The target is the putative prefoldin subunit 6 from Cryptosporidium.

Target sequence: MDFKSLETLTKEFVDTQKKYEQISERHRLLITQQSENDMVFKELEQLESDAVIFKLVGNVMVKQSLEDSKANVSKRLEYIKSELQSISKVSQDLQKTLIEKSSKIEKIQSKAS

Starting nanobody, numbered sequentially along the chain: QVQLQESGGGLVQAGGSLRLSCAASGTIISRRTVGWYRQAPGKEREFVATITVGGGTEYADSVKGRFTISRDNAKNTVYLQMNSLKPEDTAVYYCAVNLSRTLGLWYWGQGTQVTVSS

Structure prediction before any mutation:
């Protein structure tokens, strides 16, 4: 059972590591998107109320009000913030699990040698 | 405050040249795709030229070989050098800066009139 137990733990570690890498990549992407949208929102706030904004939809430039532009960016920022909070908790739990499984694997490998 | 100030338009004879400038304030043009668009009387606004963050350029077929877009990051200014002008180039020329690639948002200047007489 020690070899089957080690095989099971090793598979669980690899599966957990893969999940952690996926969550870490999503977190990095969301941070980049947050920075980009935050900059856009700040620039929209600096525009005069009569500023002319166009949105490229396919090949067509469509006029969009400044208020609608601000609202759309604000909604996107709220979504990103919510996702980052969720991911932060999951990332911490996965990291703790990786450390625990690594320690168990090392102890078993040390005894078998 | 974000502003785009176009200048350099005017009246010119066919075959002549003009250089348009778009000076920006309140935004960093070196971190943005910037373009020129134009609108002739009774027509839709049409693409003329763009310059990307990396310096890549793209032109409408109707102006390729005659117009050159360039950027001076130190002056936060984009230029459109227009050579071999034709009466068909008569239009209001607008500078536009991309505020968001993902959302497709562009901020446009007030425009400068270019008139090419035959």
């Amino acid at each position: 059972m020690d070899f089957k137990s080690l095989e099971t733990l090793t598979k669980e570690f690899v599966d957990t590591q893969k999940k952690y890498e996926q969550i870490s990549e999503r977190h990095r992407l969301l941070i980049t998107q947050q920075s980009e949208n935050d900059m856009v929102f700040k620039e929209l706030e600096q525009l005069e109320s009569d500023a002319v904004i166009f949105k490229l939809v396919g090949n067509v430039m469509v006029k969009q009000s400044l208020e609608d532009s601000k609202a759309n960016v604000s909604k996107r920022l709220e979504y990103i913030k919510s996702e980052l909070q969720s991911i932060s908790k999951v990332s911490q739990d996965l990291q703790k699990t990786l450390i625990e499984k690594s320690s168990k694997i090392e102890k078993i490998q040390s005894k078998a040698s | 405050q974000v502003q785009l100030q176009e200048s350099g338009g005017g009246l010119v004879q066919a075959g002549g040249s003009l250089r348009l400038s778009c000076a920006a304030s309140g935004t960093i043009i070196s971190r943005r795709t910037v373009g020129w668009y134009r609108q002739a009387p009774g027509k839709e606004r049409e693409f003329v030229a763009t310059i990307t963050v990396g310096g890549g350029t793209e032109y409408a077929d109707s102006v390729k070989g005659r117009f050159t877009i360039s950027r001076d990051n130190a002056k936060n200014t984009v230029y459109l050098q227009m050579n071999s002008l034709k009466p068909e180039d008569t239009a209001v020329y607008y500078c536009a800066v991309n505020l968001s690639r993902t959302l497709g948002l562009w901020y446009w200047g007030q425009g400068t009139q270019v008139t090419v007489s035959s």

All structures and outcomes here were predicted by computer, and none has been tested in the lab.

The first step mutated the nanobody's Thr27 to Ser in CDR1, and Leu99 to Pro and Gly104 to Ser in CDR3. The calculation disfavored the combination. Neither the starting design nor this variant could be placed reliably on the target, so there were no contacts to explain the result. The starting design remained the parent sequence.

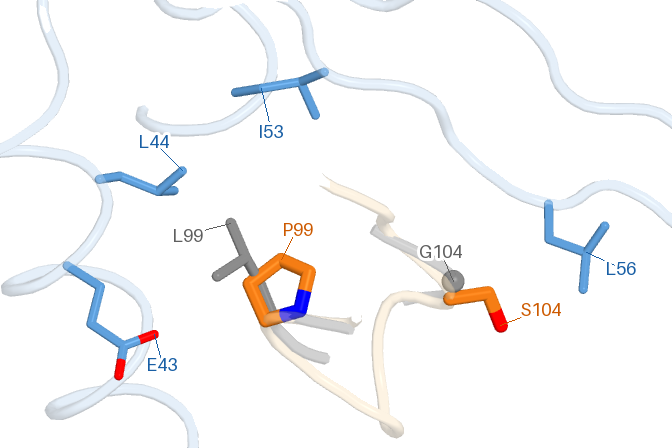
Gly104 to Ser and Leu99 to Pro near target Glu43, Leu44, Ile53 and Leu56, with old side chains in gray, new ones in orange and target residues in blue. Each close-up shows one of several predicted models, with close polar atoms joined by dashes; the text counts only contacts that most of the models share.

Next came Gly26 to Leu in CDR1 and Thr102 to Gln in CDR3, a pair the calculation strongly favored. A well-defined binding mode now appeared. Gln102 hydrogen bonded to Gln33 and Asn37 on a target helix and rested against Gln33, while Leu26 only grazed target Gln46. Glutamine reaches farther than threonine, and its amide can both donate and accept hydrogen bonds, which suits such partners. This step alone could not divide the credit, and both mutations entered the parent sequence.

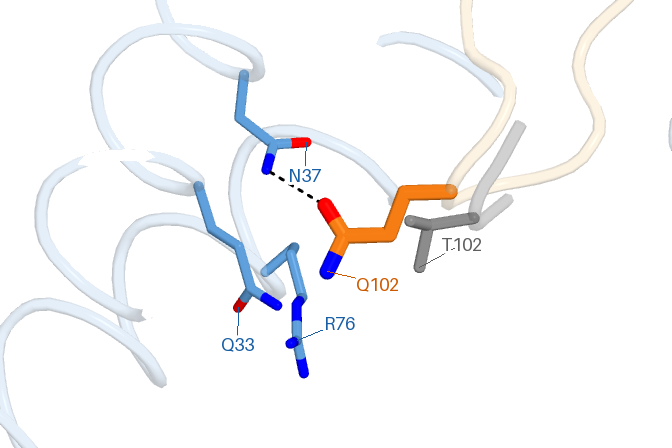
Thr102 to Gln, with target Gln33, Asn37 and Arg76.

Arg32 to His, in CDR1, was favored by the calculation and carried forward. The arginine had formed a salt bridge with target Glu43, farther along the same helix. Histidine instead hydrogen bonded to that glutamate and packed against it, and the nanobody's Gln1 gained a hydrogen bond to the backbone of target Glu48. A compact ring may fit here better than a long, flexible chain, even at the price of a charge pair.

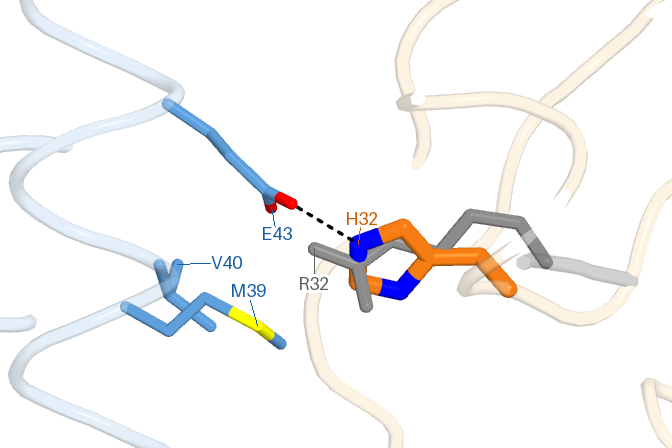
Arg32 to His, with target Met39, Val40 and Glu43.

The following step combined Glu58 to Asn in CDR2 with Tyr107 to Trp in CDR3, and the calculation was indifferent. Position 58 had no lasting contact with the target in either form. Tyr107 had lain against target Leu47 and Ala51, whereas the larger tryptophan kept Leu47 and reached Ile53 instead. The nanobody's Val2 also traded its packing on Leu47 for a backbone hydrogen bond with target Glu48. These exchanges apparently balanced out, and the parent sequence was retained.

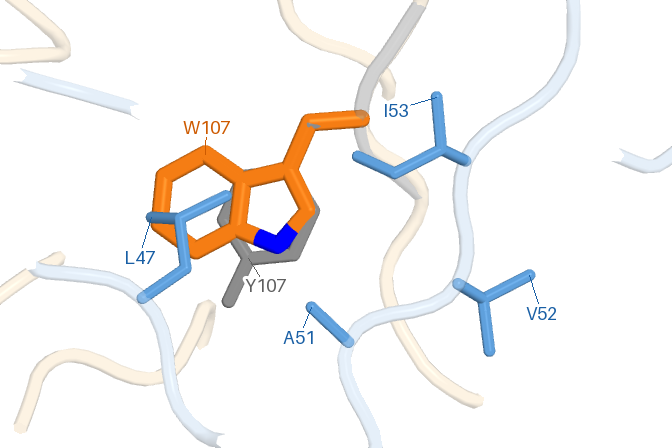
Tyr107 to Trp, with target Leu47, Ala51, Val52 and Ile53.

Leu103 to Met, Gly104 to Ser and Leu105 to Phe, made together in CDR3, were strongly disfavored by the calculation and dropped. Yet each new residue touched more of the target. Leu103 had packed on Val73 in another target helix, and methionine added Asn72 and Arg76. Ser104 kept the glycine's backbone hydrogen bond to target Leu56 and also leaned on that residue. Phe105 spread beyond the leucine's partner, target Lys55, to Ile53, Gln64, Ser69 and Val73. The contacts do not explain the loss, although extra bulk might have strained a loop lying close along the target's strand. More contact did not mean a better design.

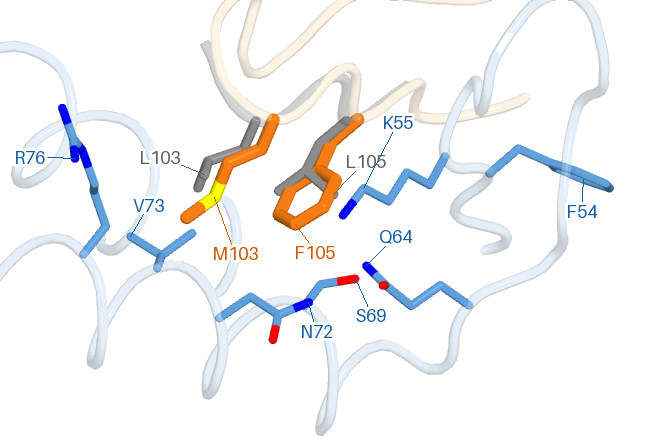
Leu105 to Phe and Leu103 to Met, with target Phe54, Lys55, Gln64, Ser69, Asn72, Val73 and Arg76.

Another CDR3 step changed Leu99 to Asp, Leu105 to Phe and Tyr107 to Trp. The calculation came out heavily against it, so the parent sequence stood. The model could no longer settle on a binding mode. Leu99 had sat in light contact with target Val40, Glu43, Leu44, Leu47 and Ile53, a mostly greasy patch with an acid beside it, which would be an awkward home for aspartate. That is only a plausible cause, since Phe105 could also have contributed. Trp107 had been tolerated earlier.

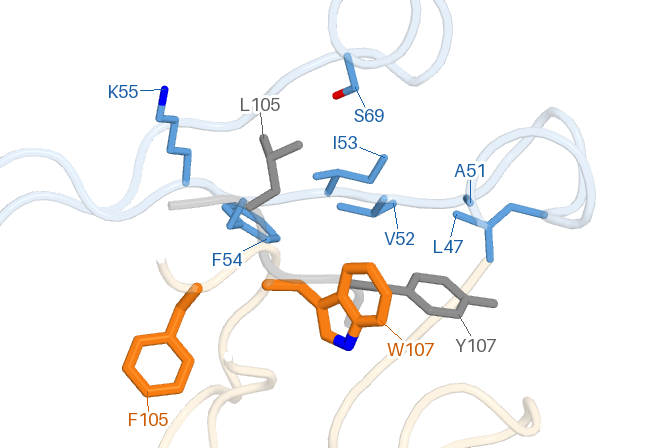
Tyr107 to Trp and Leu105 to Phe, with target Leu47, Ala51, Val52, Ile53, Phe54, Lys55 and Ser69.

Arg31 to Lys, in CDR1, was neither favored nor disfavored and was not adopted. Arginine had packed on target Met39, while lysine merely brushed Met39 and Glu43. The positive charge was preserved, and the lost packing seemed to matter little.

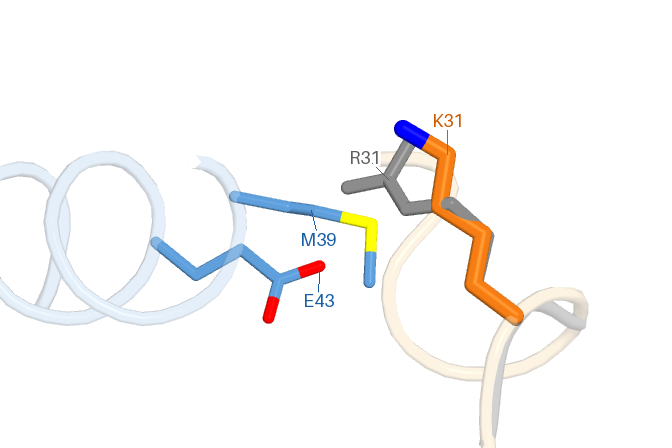
Arg31 to Lys, with target Met39 and Glu43.

Tyr107 to Leu also made no real difference to the calculation, leaving the parent sequence as it was. Leucine held on to target Leu47 but gave up the tyrosine's contact with Ala51, and elsewhere the nanobody's Gln102 packed against target Gln33. With tyrosine, tryptophan and leucine all tolerated, position 107 appeared to need a hydrophobic surface against Leu47 more than an aromatic ring.

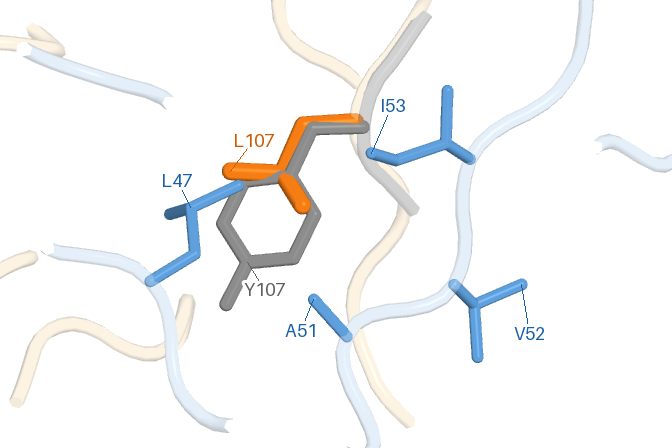
Tyr107 to Leu, with target Leu47, Ala51, Val52 and Ile53.

Leu26 to Tyr and Ile28 to Ser in CDR1, together with Leu103 to Val in CDR3, were strongly disfavored and discarded. Leu26 had been packing on target Gln46, but tyrosine only skimmed Gln46 and Leu47. Ser28 lost the isoleucine's packing on target Glu43, and the nanobody's His32 stopped packing there too. Val103 touched target Arg76 in place of Val73. New framework contacts, from Tyr37 to target Met61 and Arg45 to target Phe54, did not compensate. A looser grip around Glu43 is a reasonable explanation, though no mutation was tested alone.

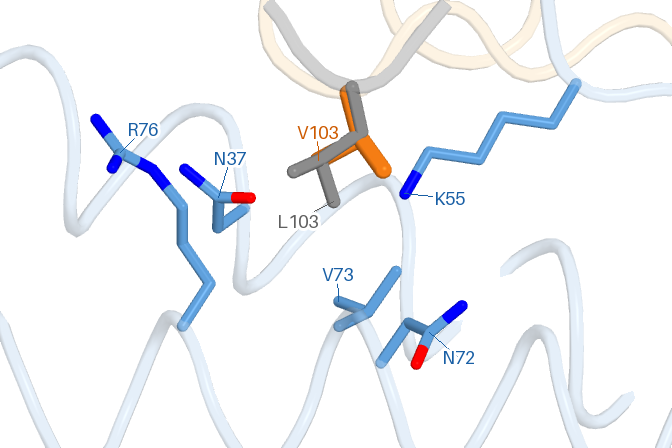
Leu103 to Val, with target Asn37, Lys55, Asn72, Val73 and Arg76.

The next step returned Leu26 to Gly and repeated Glu58 to Asn and Tyr107 to Trp. This set was favored by the calculation and became the parent sequence. Gly26 gave up the contact with target Gln46, and Asn58 again stayed clear of the target. Trp107 packed on target Leu47 and Ile53, where tyrosine had met Leu47 and Ala51. The nanobody's Val2 left Leu47, packed on Gln46 and made a backbone hydrogen bond with target Glu48.

Because the mutations at 58 and 107 had been neutral with Leu26 present, restoring glycine made the difference in this background, perhaps by leaving room for Val2 beside Gln46. It also suggested that the earlier large gain had owed more to Gln102 than to Leu26.

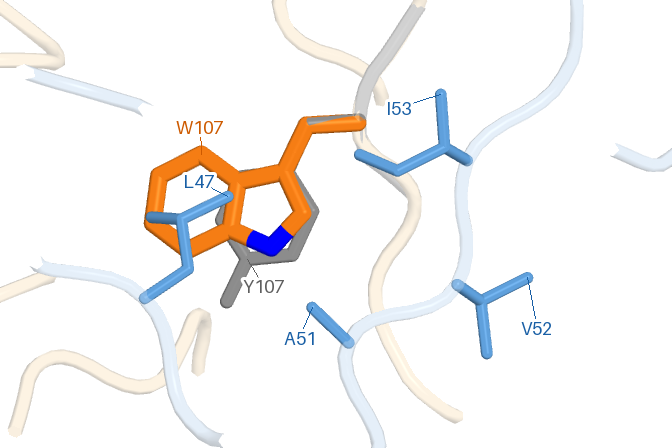
Tyr107 to Trp, with target Leu47, Ala51, Val52 and Ile53.

Leu103 to Asp was disfavored by the calculation and left out. In the current parent sequence, leucine packed on target Val73 and Arg76. Aspartate replaced that packing with a salt bridge to Arg76, and the neighboring Gln102 lost its hydrogen bond to target Gln33. A charged group pays to shed its water, and the new bridge probably could not cover both that cost and the lost contacts.

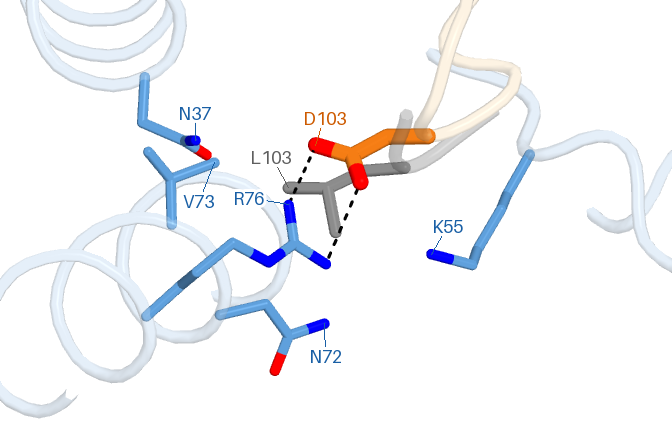
Leu103 to Asp, with target Asn37, Lys55, Asn72, Val73 and Arg76.

When Ile28 to Thr was paired with Gly104 to Tyr, the calculation strongly disfavored the result, and neither was kept. Threonine only grazed target Glu43, against which isoleucine had packed. Tyr104 retained the backbone hydrogen bond to target Leu56 and added packing on it. Elsewhere, the nanobody's Val2 lost its backbone hydrogen bond to target Glu48, Gln3 lost its packing there, and Arg31 lost the salt bridge to Glu43 that it made in this parent sequence. Either mutation could have shifted the nanobody enough to loosen this side of the interface.

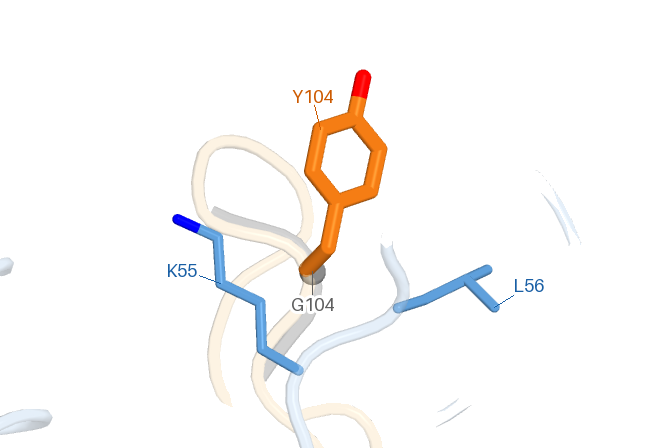
Gly104 to Tyr, with target Lys55 and Leu56.

Leu99 to Trp with Gln102 to Leu was strongly disfavored as well, and the parent sequence stayed. No reliable placement on the target was found. Leucine at 102 cannot make the glutamine's hydrogen bonds to target Gln33 and Asn37, and tryptophan may be too large for the pocket that Leu99 lightly occupied. Either could account for the outcome.

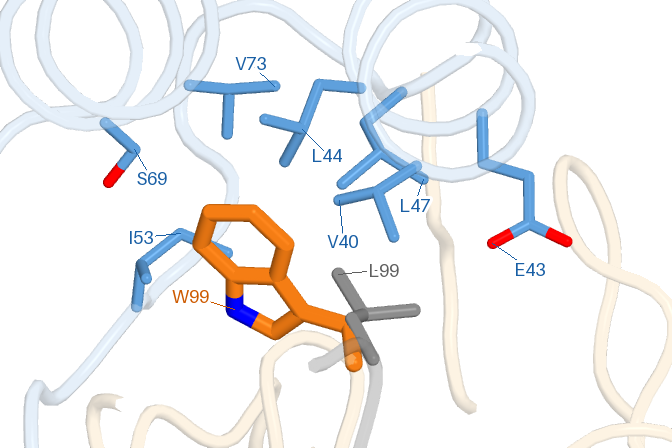
Leu99 to Trp, with the variant laid onto the earlier design's pose beside target Val40, Glu43, Leu44, Leu47, Ile53, Ser69 and Val73.

The calculation treated Arg31 to Gln as neutral, and the arginine remained. Glutamine lost the salt bridge to target Glu43 and made only glancing contact with it and Met39. Along with the lysine result, this implied that position 31 contributed little, even when it formed a charge pair.

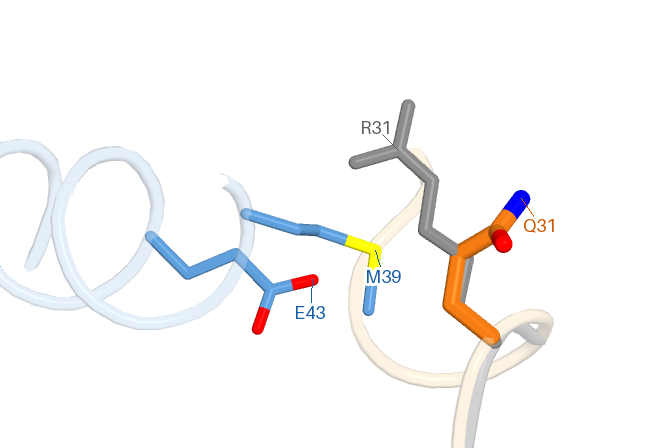
Arg31 to Gln, with target Met39 and Glu43.

Ser100 to Asn, in CDR3, was disfavored and not taken up. Both side chains packed on target Val40, but with asparagine the nanobody's Gln102 lost its hydrogen bonds to target Gln33 and Asn37 and its packing on Arg76. The larger residue probably nudged the loop, so the cost appeared two positions away.

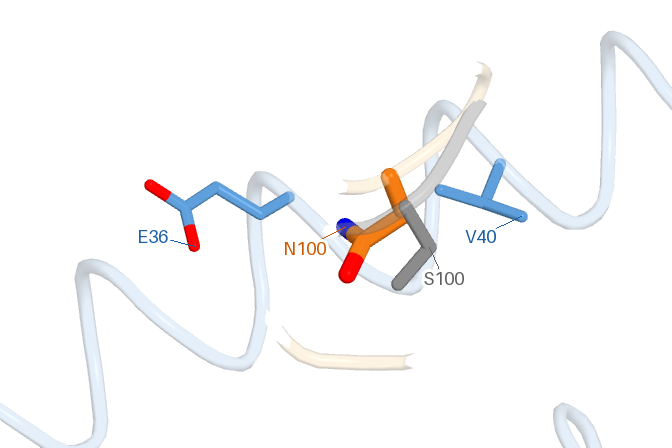
Ser100 to Asn, with target Glu36 and Val40.

Arg31 to Lys, Gly104 to Tyr and Leu105 to Tyr were then combined, and the calculation disfavored them by a wide margin. They were not kept. The binding mode became uncertain, so the former contacts with target Glu43, Leu56 and Lys55 could not be followed. Lys31 had been harmless in an earlier parent sequence, which casts suspicion on the bulky tyrosines beside the target strand without separating them.

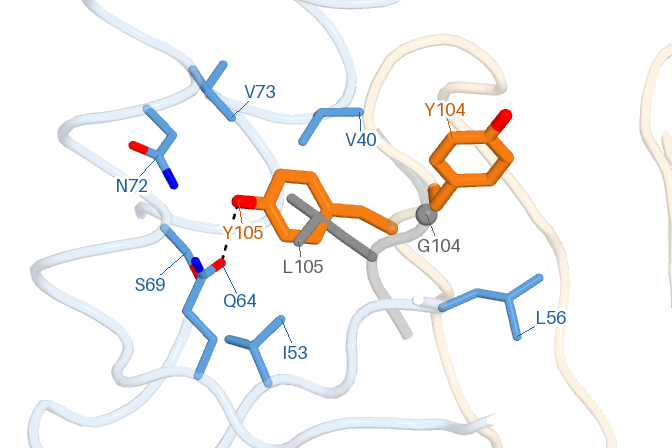
Leu105 to Tyr and Gly104 to Tyr, with target Val40, Ile53, Leu56, Gln64, Ser69, Asn72 and Val73.

The best design overall carried Arg32 to His, Glu58 to Asn, Thr102 to Gln and Tyr107 to Trp. The calculation strongly favored it over the start and predicted its interface with confidence.

Final sequence: QVQLQESGGGLVQAGGSLRLSCAASGTIISRHTVGWYRQAPGKEREFVATITVGGGTNYADSVKGRFTISRDNAKNTVYLQMNSLKPEDTAVYYCAVNLSRQLGLWWWGQGTQVTVSS

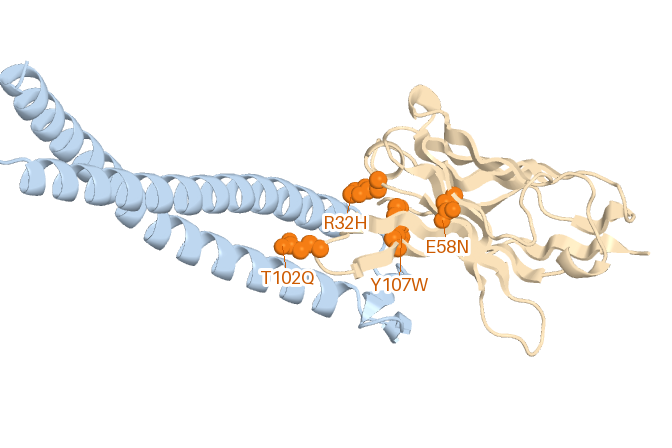
The whole final complex, with the target in pale blue, the nanobody in pale orange and the side chains that differ from the start as orange spheres.

For this target, the predictions favor a binder that runs along the exposed strand edge. The nanobody's Gly104, Trp106 and Trp108 made backbone hydrogen bonds to target Leu56, Phe54 and Val52, respectively. Hydrophobic side chains supported that pairing: Leu103 on target Val73 and Arg76, Leu105 on Lys55, Trp106 on Met61, and Trp108 on Val52 and Phe54. Position 107 accepted several hydrophobic residues against target Leu47.

Along the helix from target Gln33 to Gln46, the predictions favor glutamine at binder position 102 to hydrogen bond with Gln33 and Asn37, a small serine at 100 against Val40, and His32 and Ile28 against Glu43. The binder's first three residues lay along target Gln46 to Glu48, an arrangement that seemed to suit glycine at 26. Position 31 was permissive.

The predictions argue against enlarging Ser100 or trading the packing of Leu103 for a salt bridge. Replacing Leu99 or Gly104, putting an aromatic ring at 105, and swapping Ile28 for a small polar residue also look best avoided, though those mutations were only ever tested in combination with others.